User: The target is the antitoxin Xre/MbcA/ParS-like toxin-binding domain-containing protein from Sphingopyxis.

Target sequence: MPAARARTNPFRRRRPFAPLPPQEAKRQGAISALAFQLLGGRDPALTFLNGESAELRGRPIAIATLSDTGYALVEREIRSRAAETGERHVR

Starting nanobody, numbered sequentially along the chain: QLQLVESGGGLVQAGGSLRLSCTASGSVRASGWFRQGPGKEREFVAYIFVSNGRTYYADSVKGRFTISRDNAKNTLYLQMNSLKSEDTAVYYCAAIPPDGGYRDVWGKGTRVTVSS

In silico complex, binder last:
Amino acid sequence: MPAARARTNPFRRRRPFAPLPPQEAKRQGAISALAFQLLGGRDPALTFLNGESAELRGRPIAIATLSDTGYALVEREIRSRAAETGERHVR
Amino acid sequence: QLQLVESGGGLVQAGGSLRLSCTASGSVRASGWFRQGPGKEREFVAYIFVSNGRTYYADSVKGRFTISRDNAKNTLYLQMNSLKSEDTAVYYCAAIPPDGGYRDVWGKGTRVTVSS
């Protein structure tokens, strides 16, 4: 089946489903869950995870998925954002 | 190829201090420390961004450890004060190169043993 996918128009090609390596899948799930828990729900979390970060040169979801170092940086950014908006625990 | 070489590990008594160093062979975008204690998973310790100096710490080390860089020497430091037996681990330097994907680069590690 390799030739069939190579024949499609690259601008119209749907990406084949390729499962992530196990460590990447684990990081993707964990960072997504953390963002949902700490950034105020689905929409703020998705906006953050899919937005372009100039400092890291990429989308936080991709950065956190690809390496332990990327994961640590994105996790810390999520917690920093949560602390700024979550100062509501201050009376 | 970016290479990271740690140094400064050793045996120290609880309450003591130790400074770890990590020299990089080339430019980095961000670098930091992870550690793996006996029988434990590797955990984040601290990180610093080169461009703005922004730092991050694990809660377990805040107030006791300080991460810093000497950009002229391309060297990352971890000053560890008030050491506890729980800080016993192999400490790994890690970094992201400035011009590629997000494949991290790791040093071989330096062992820190905190005795009672």

All structures and binding effects here are model predictions, with nothing measured. What does Tyr47→Gln/Ile96→Thr do to the binder?

Advisor: The mutant ranks worse. In the parent, Tyr47 at the edge of CDR2 lies against target Thr69 and Leu73, and Ile96 in CDR3 also meets Thr69. The mutant cannot be placed reliably. Polar side chains may suit this helical patch poorly, but neither change is isolated.

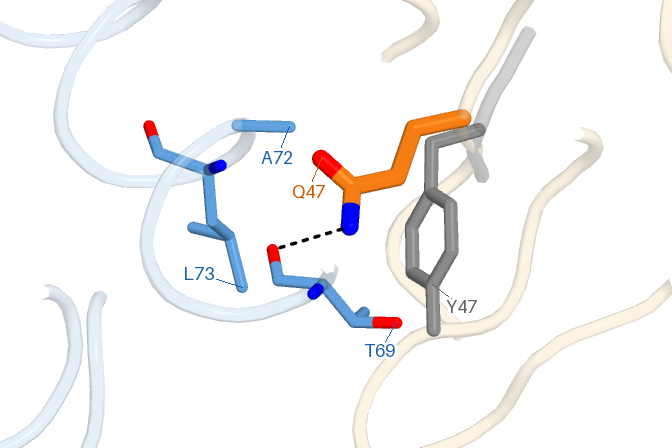
Tyr47→Gln is shown near target Thr69, Ala72 and Leu73, with the old side chain gray, the new one orange and target residues blue. These views use one predicted model apiece and draw its polar contacts as dashes; a bond that most other predictions lack is treated as absent in the text.

User: What about Asp104→Gly in CDR3?

Advisor: Computed binding goes down. Asp104 rests against target Ser67 and Thr69, hydrogen bonding to the backbone of Asp68 and Thr69 and to the Thr69 side chain. Glycine has no side chain to make those bonds, a likely cause, although the mutant's binding geometry is uncertain.

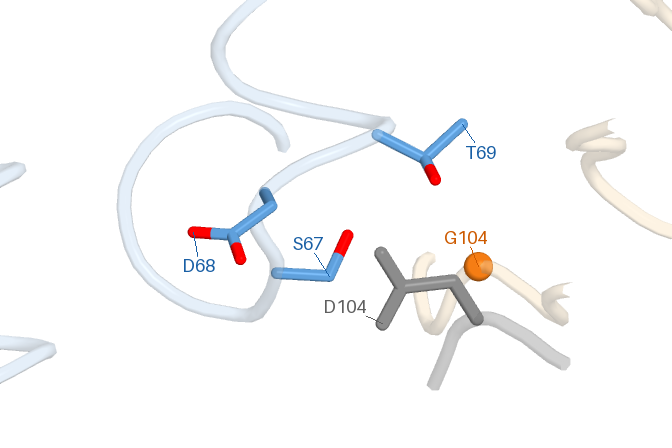
Asp104→Gly is shown with target Ser67, Asp68 and Thr69.

User: And Phe49→His in CDR2?

Advisor: It ranks about the same, so the parent stays. Phe49 sits against target Glu55, Leu56 and Leu73, whereas the more polar histidine only grazes Glu55 and Leu73. Binder Tyr57 loses its backbone hydrogen bond to target Arg76, while binder Trp106 gains contact with target Asp68, perhaps compensating.

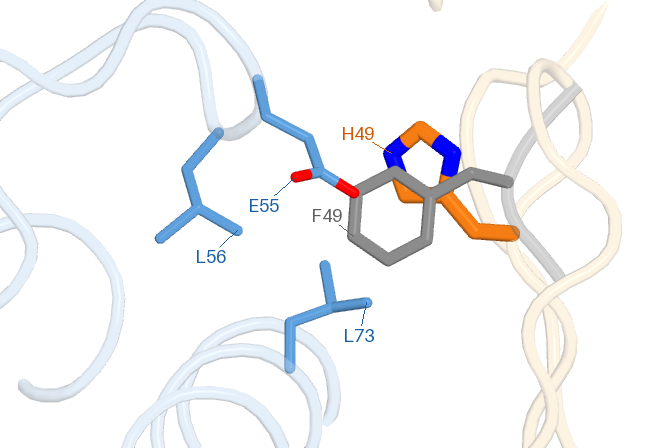
Phe49→His appears beside target Glu55, Leu56 and Leu73.

User: How does Tyr47→Lys fare?

Advisor: It is a predicted loss. The ring that covers target Thr69 and Leu73 is gone, and no dependable arrangement of the complex emerges. Placing a charge beside the hydrophobic leucine is plausibly costly.

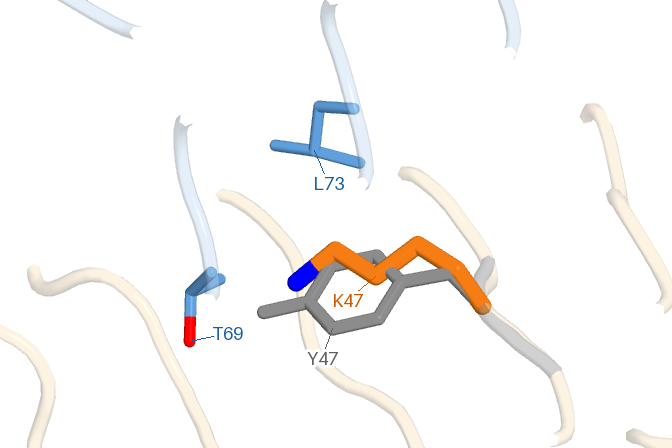
Tyr47→Lys is laid onto the parent's pose, by target Thr69 and Leu73.

User: What happens with Ile96→Leu?

Advisor: Computed binding holds level, and the change is not kept. Leucine touches target Thr69 as isoleucine does, suggesting that either branching pattern serves for a hydrophobic side chain of this size.

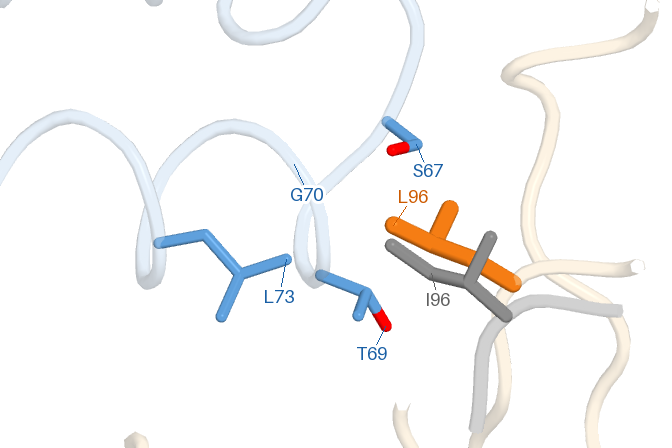
Ile96→Leu is drawn with target Ser67, Thr69, Gly70 and Leu73.

User: And Phe49→Val/Asn52→Arg, both in CDR2?

Advisor: This pair ranks worse. It replaces the ring lying on target Glu55, Leu56 and Leu73 and the amide that hydrogen bonds to Glu55. Valine may be too short, or arginine too bulky despite its complementary charge. With two changes and no trustworthy structure, the cause stays open.

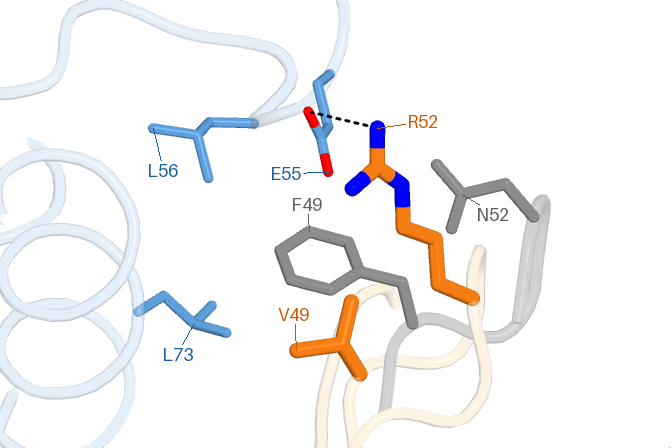
Phe49→Val/Asn52→Arg is shown near target Glu55, Leu56 and Leu73.

User: What does Ala30→Trp do in CDR1?

Advisor: The ranking is essentially unchanged, and alanine stays. Ala30 has no consistent contact, while the much larger tryptophan reaches target Ile63, Thr69 and Leu73. The contacts do not explain why this extra packing brings no predicted gain.

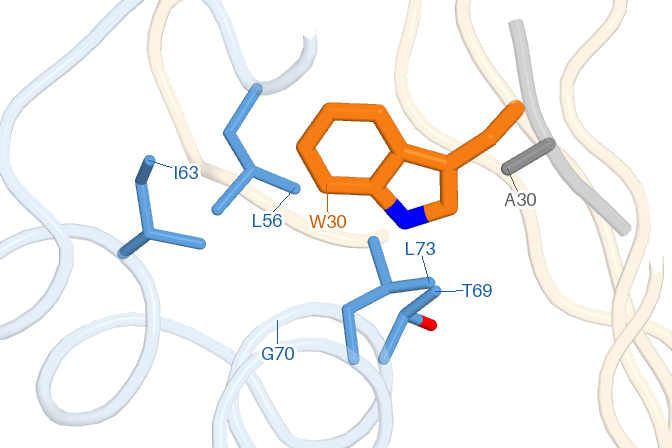
Ala30→Trp appears among target Leu56, Ile63, Thr69, Gly70 and Leu73.

User: How about Arg54→Lys/Tyr56→Phe, toward the end of CDR2?

Advisor: It ranks level with the parent and is set aside. Binder Arg54 only brushes target Glu55, and binder Tyr56 leans on target Arg76. Neither replacement holds a steady contact, so those interactions seem to contribute little in this parent.

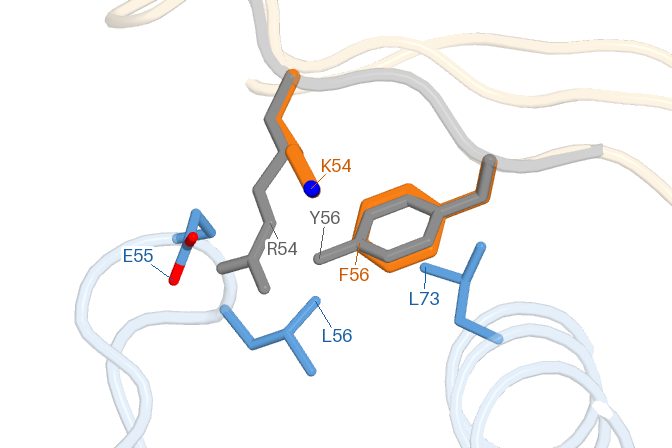
Arg54→Lys/Tyr56→Phe is shown near target Glu55, Leu56 and Leu73, with the parent laid onto the mutant's pose.

User: And Phe49→Leu/Arg54→Lys?

Advisor: Computed binding goes up sharply, and this mutant becomes the parent. Leu49 keeps the ring's contacts with target Glu55, Leu56 and Leu73. Lys54 forms salt bridges to target Glu55 and Glu77, where arginine only skims Glu55.

Binder Arg29, Tyr47 and Ser51 gain hydrogen bonds to the target backbone at Arg57, Thr69 and Glu55, respectively, and the close approach of like charges between Arg29 and target Arg57 disappears. Binder Arg42 loses its salt bridge to target Asp68, and binder Phe44 leaves target Ala72. Since Lys54 brings no gain alongside Phe56, the smaller leucine may be letting the loop settle differently, but this pair does not isolate it.

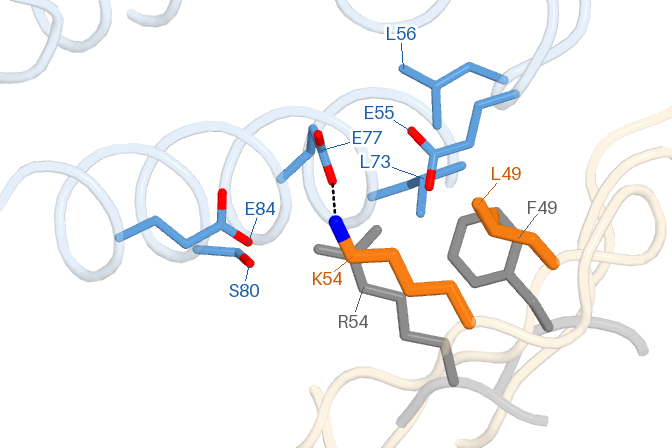
Phe49→Leu/Arg54→Lys is drawn with target residues including Glu55, Leu56, Leu73 and Glu77.

User: What does Tyr47→Ile do on this parent?

Advisor: It ranks better and is carried forward. Tyr47 hydrogen bonds to the backbone of target Thr69 and contacts Ala72 and Leu73, while isoleucine keeps just Leu73. Elsewhere, binder Arg42 and Phe44 regain target Asp68 and Ala72, and binder Asp59 forms a salt bridge with target Arg76. Some packing is lost, by binder Ser51 on target Glu55 and by binder Ile96 on target Gly70 and Leu73. A compact hydrophobic residue may let the framework approach the helix without the polarity of glutamine or lysine.

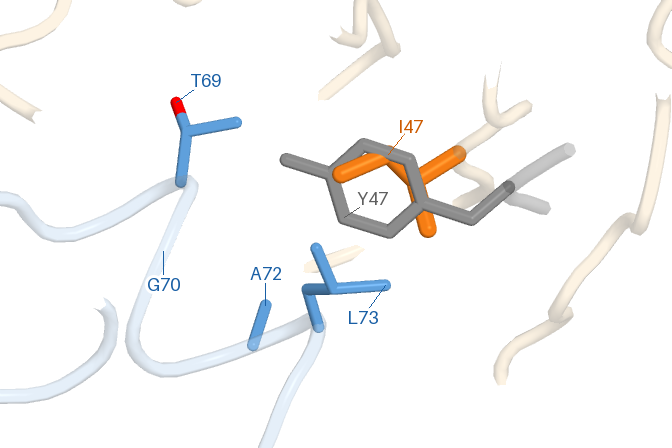
Tyr47→Ile is shown against target Thr69, Gly70, Ala72 and Leu73.

User: What about Tyr102→Gln/Asp104→Gln in CDR3?

Advisor: The predicted loss is large. Tyr102 spreads over target Arg57, Ala62, Ile63 and Leu66, hydrogen bonds to the Arg57 backbone and makes a backbone hydrogen bond with Ser67. Gln102 retains only the Leu66 contact. Gln104 still touches target Ser67 and bonds to Thr69, but loses the Thr69 packing and the Asp68 backbone bond. New contacts from binder Phe34 and Ile47 to target Asp68 and Thr69 do not compensate. The missing ring probably matters, though both changes could contribute.

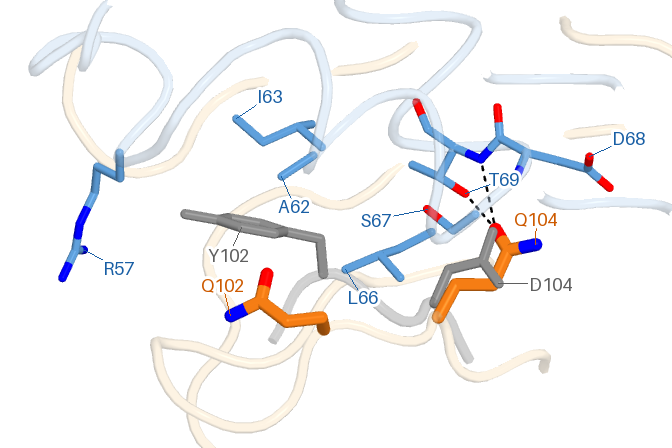
Tyr102→Gln/Asp104→Gln appears with target Arg57, Ala62, Ile63 and Leu66 through Thr69.

User: And Arg103→Tyr, between those positions?

Advisor: It ranks far worse. Arg103 makes only glancing contact with target Leu66 and Ser67, and the mutant has no reliable docked position, so the contacts do not account for so large a drop. Arginine might support the loop's shape or supply a useful charge.

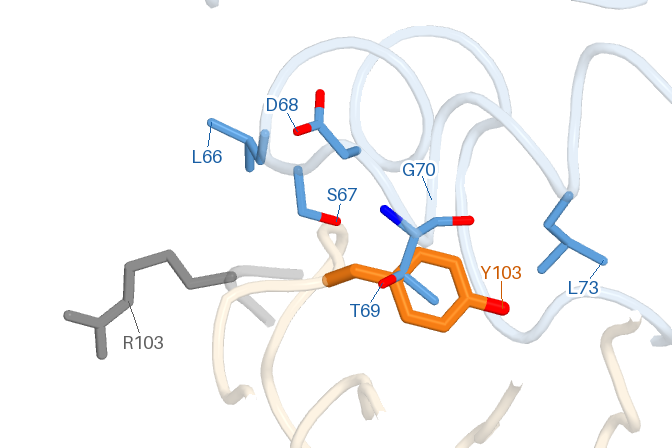
Arg103→Tyr is laid onto the parent's pose, near target Leu66 through Gly70 and Leu73.

User: How does Tyr102→Phe compare?

Advisor: Computed binding is about unchanged, and tyrosine stays. Phenylalanine gives up the hydrogen bond to the backbone of target Arg57 but still covers Arg57, Ile63 and Leu66, trades Ala62 for Gly58, and keeps the backbone bond with Ser67. The ring appears sufficient without its hydroxyl.

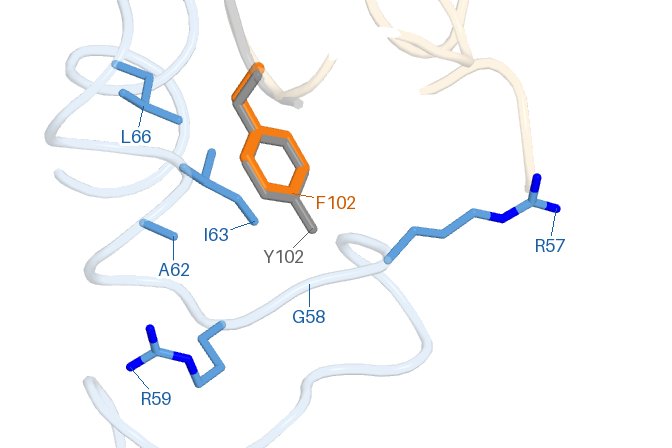
Tyr102→Phe is shown with target Arg57, Gly58, Arg59, Ala62, Ile63 and Leu66.

User: What comes of Arg29→Tyr in CDR1?

Advisor: It gives a predicted gain and becomes the parent. Both side chains lie against target Arg57, but a neutral aromatic ring is plausibly a better neighbor for arginine than another positive charge. Binder Tyr102 picks up target Gly58 while losing its bond to the Arg57 backbone, and binder Arg103 settles against target Leu66.

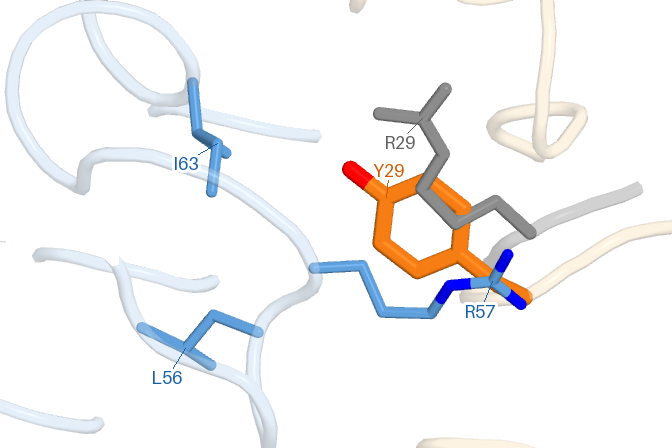
Arg29→Tyr is drawn beside target Leu56, Arg57 and Ile63.

User: And Ser51→Pro/Lys54→Arg in CDR2?

Advisor: Computed binding goes down. Ser51 hardly reaches target Glu55, whereas proline contacts target Arg57. Arg54 keeps the salt bridge to target Glu77 and adds a hydrogen bond to Ser80, but loses the bridge to Glu55. Binder Leu49 and Asn52 also let go of Glu55, suggesting that the loop shifts away from it.

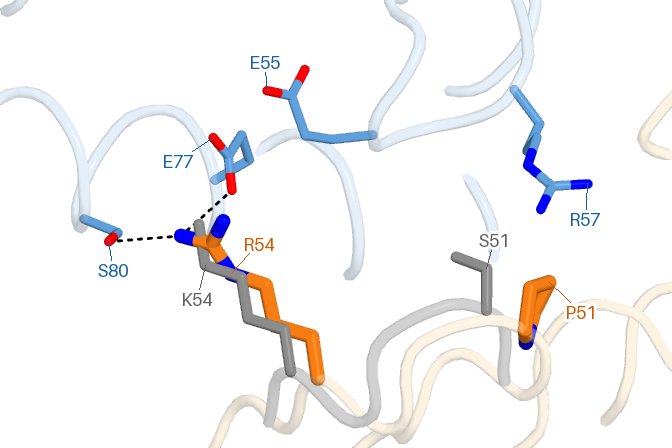
Ser51→Pro/Lys54→Arg appears near target Glu55, Arg57, Glu77 and Ser80.

User: What does Lys54→Arg do alone?

Advisor: It ranks about the same, so lysine remains. Arginine preserves the salt bridges to target Glu55 and Glu77 and adds a hydrogen bond to Ser80. This points to proline, perhaps through its constrained backbone, as the problem in the previous pair. It also hints that Leu49 drives the earlier large gain, though that parent differs.

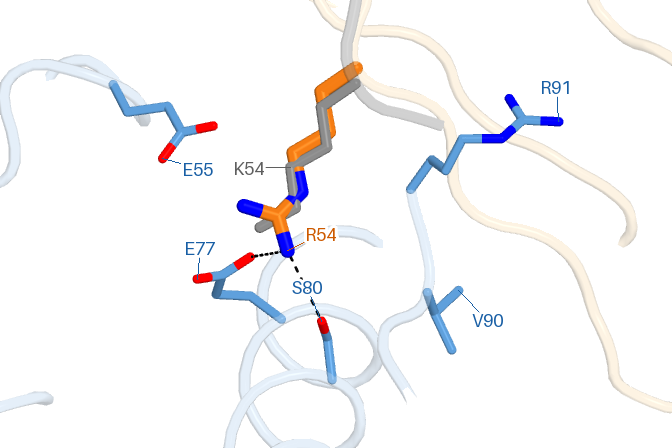
Lys54→Arg is shown with target residues including Glu55, Glu77 and Ser80.

User: Which design ranks best overall?

Advisor: The one carrying Arg29→Tyr/Tyr47→Ile/Phe49→Leu/Arg54→Lys ranks far better than the start and has a confidently predicted interface.

Its sequence: QLQLVESGGGLVQAGGSLRLSCTASGSVYASGWFRQGPGKEREFVAIILVSNGKTYYADSVKGRFTISRDNAKNTLYLQMNSLKSEDTAVYYCAAIPPDGGYRDVWGKGTRVTVSS

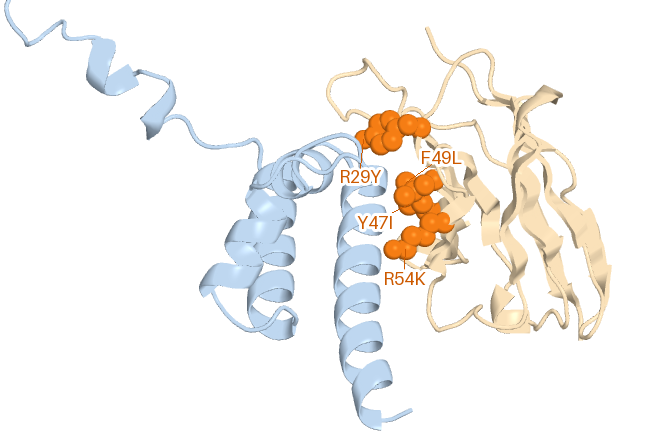
The whole final complex shows the target in pale blue and the binder in pale orange, with side chains that differ from the start as orange spheres.

User: What does this target want from a binder?

Advisor: The predictions favor medium-sized aliphatic side chains at binder positions 47, 49 and 96, around target Thr69 and Leu73. They favor aromatic rings at binder 29, against target Arg57, and at binder 102, over target Ile63 and Leu66.

The preferred polar contacts pair binder Asn52 with target Glu55, lysine or arginine at binder 54 with target Glu55 and Glu77, and binder Asp104 with target Thr69. Binder Arg103 is worth retaining, and in the final model it forms a salt bridge with target Glu24. Binder Arg42 and Asp59 add bridges to target Asp68 and Arg76.

The predictions disfavor lysine at binder 47, tyrosine at 103, glycine at 104 and probably proline at 51. Gln47/Thr96, Val49/Arg52 and Gln102/Gln104 are also disfavored, though only as pairs.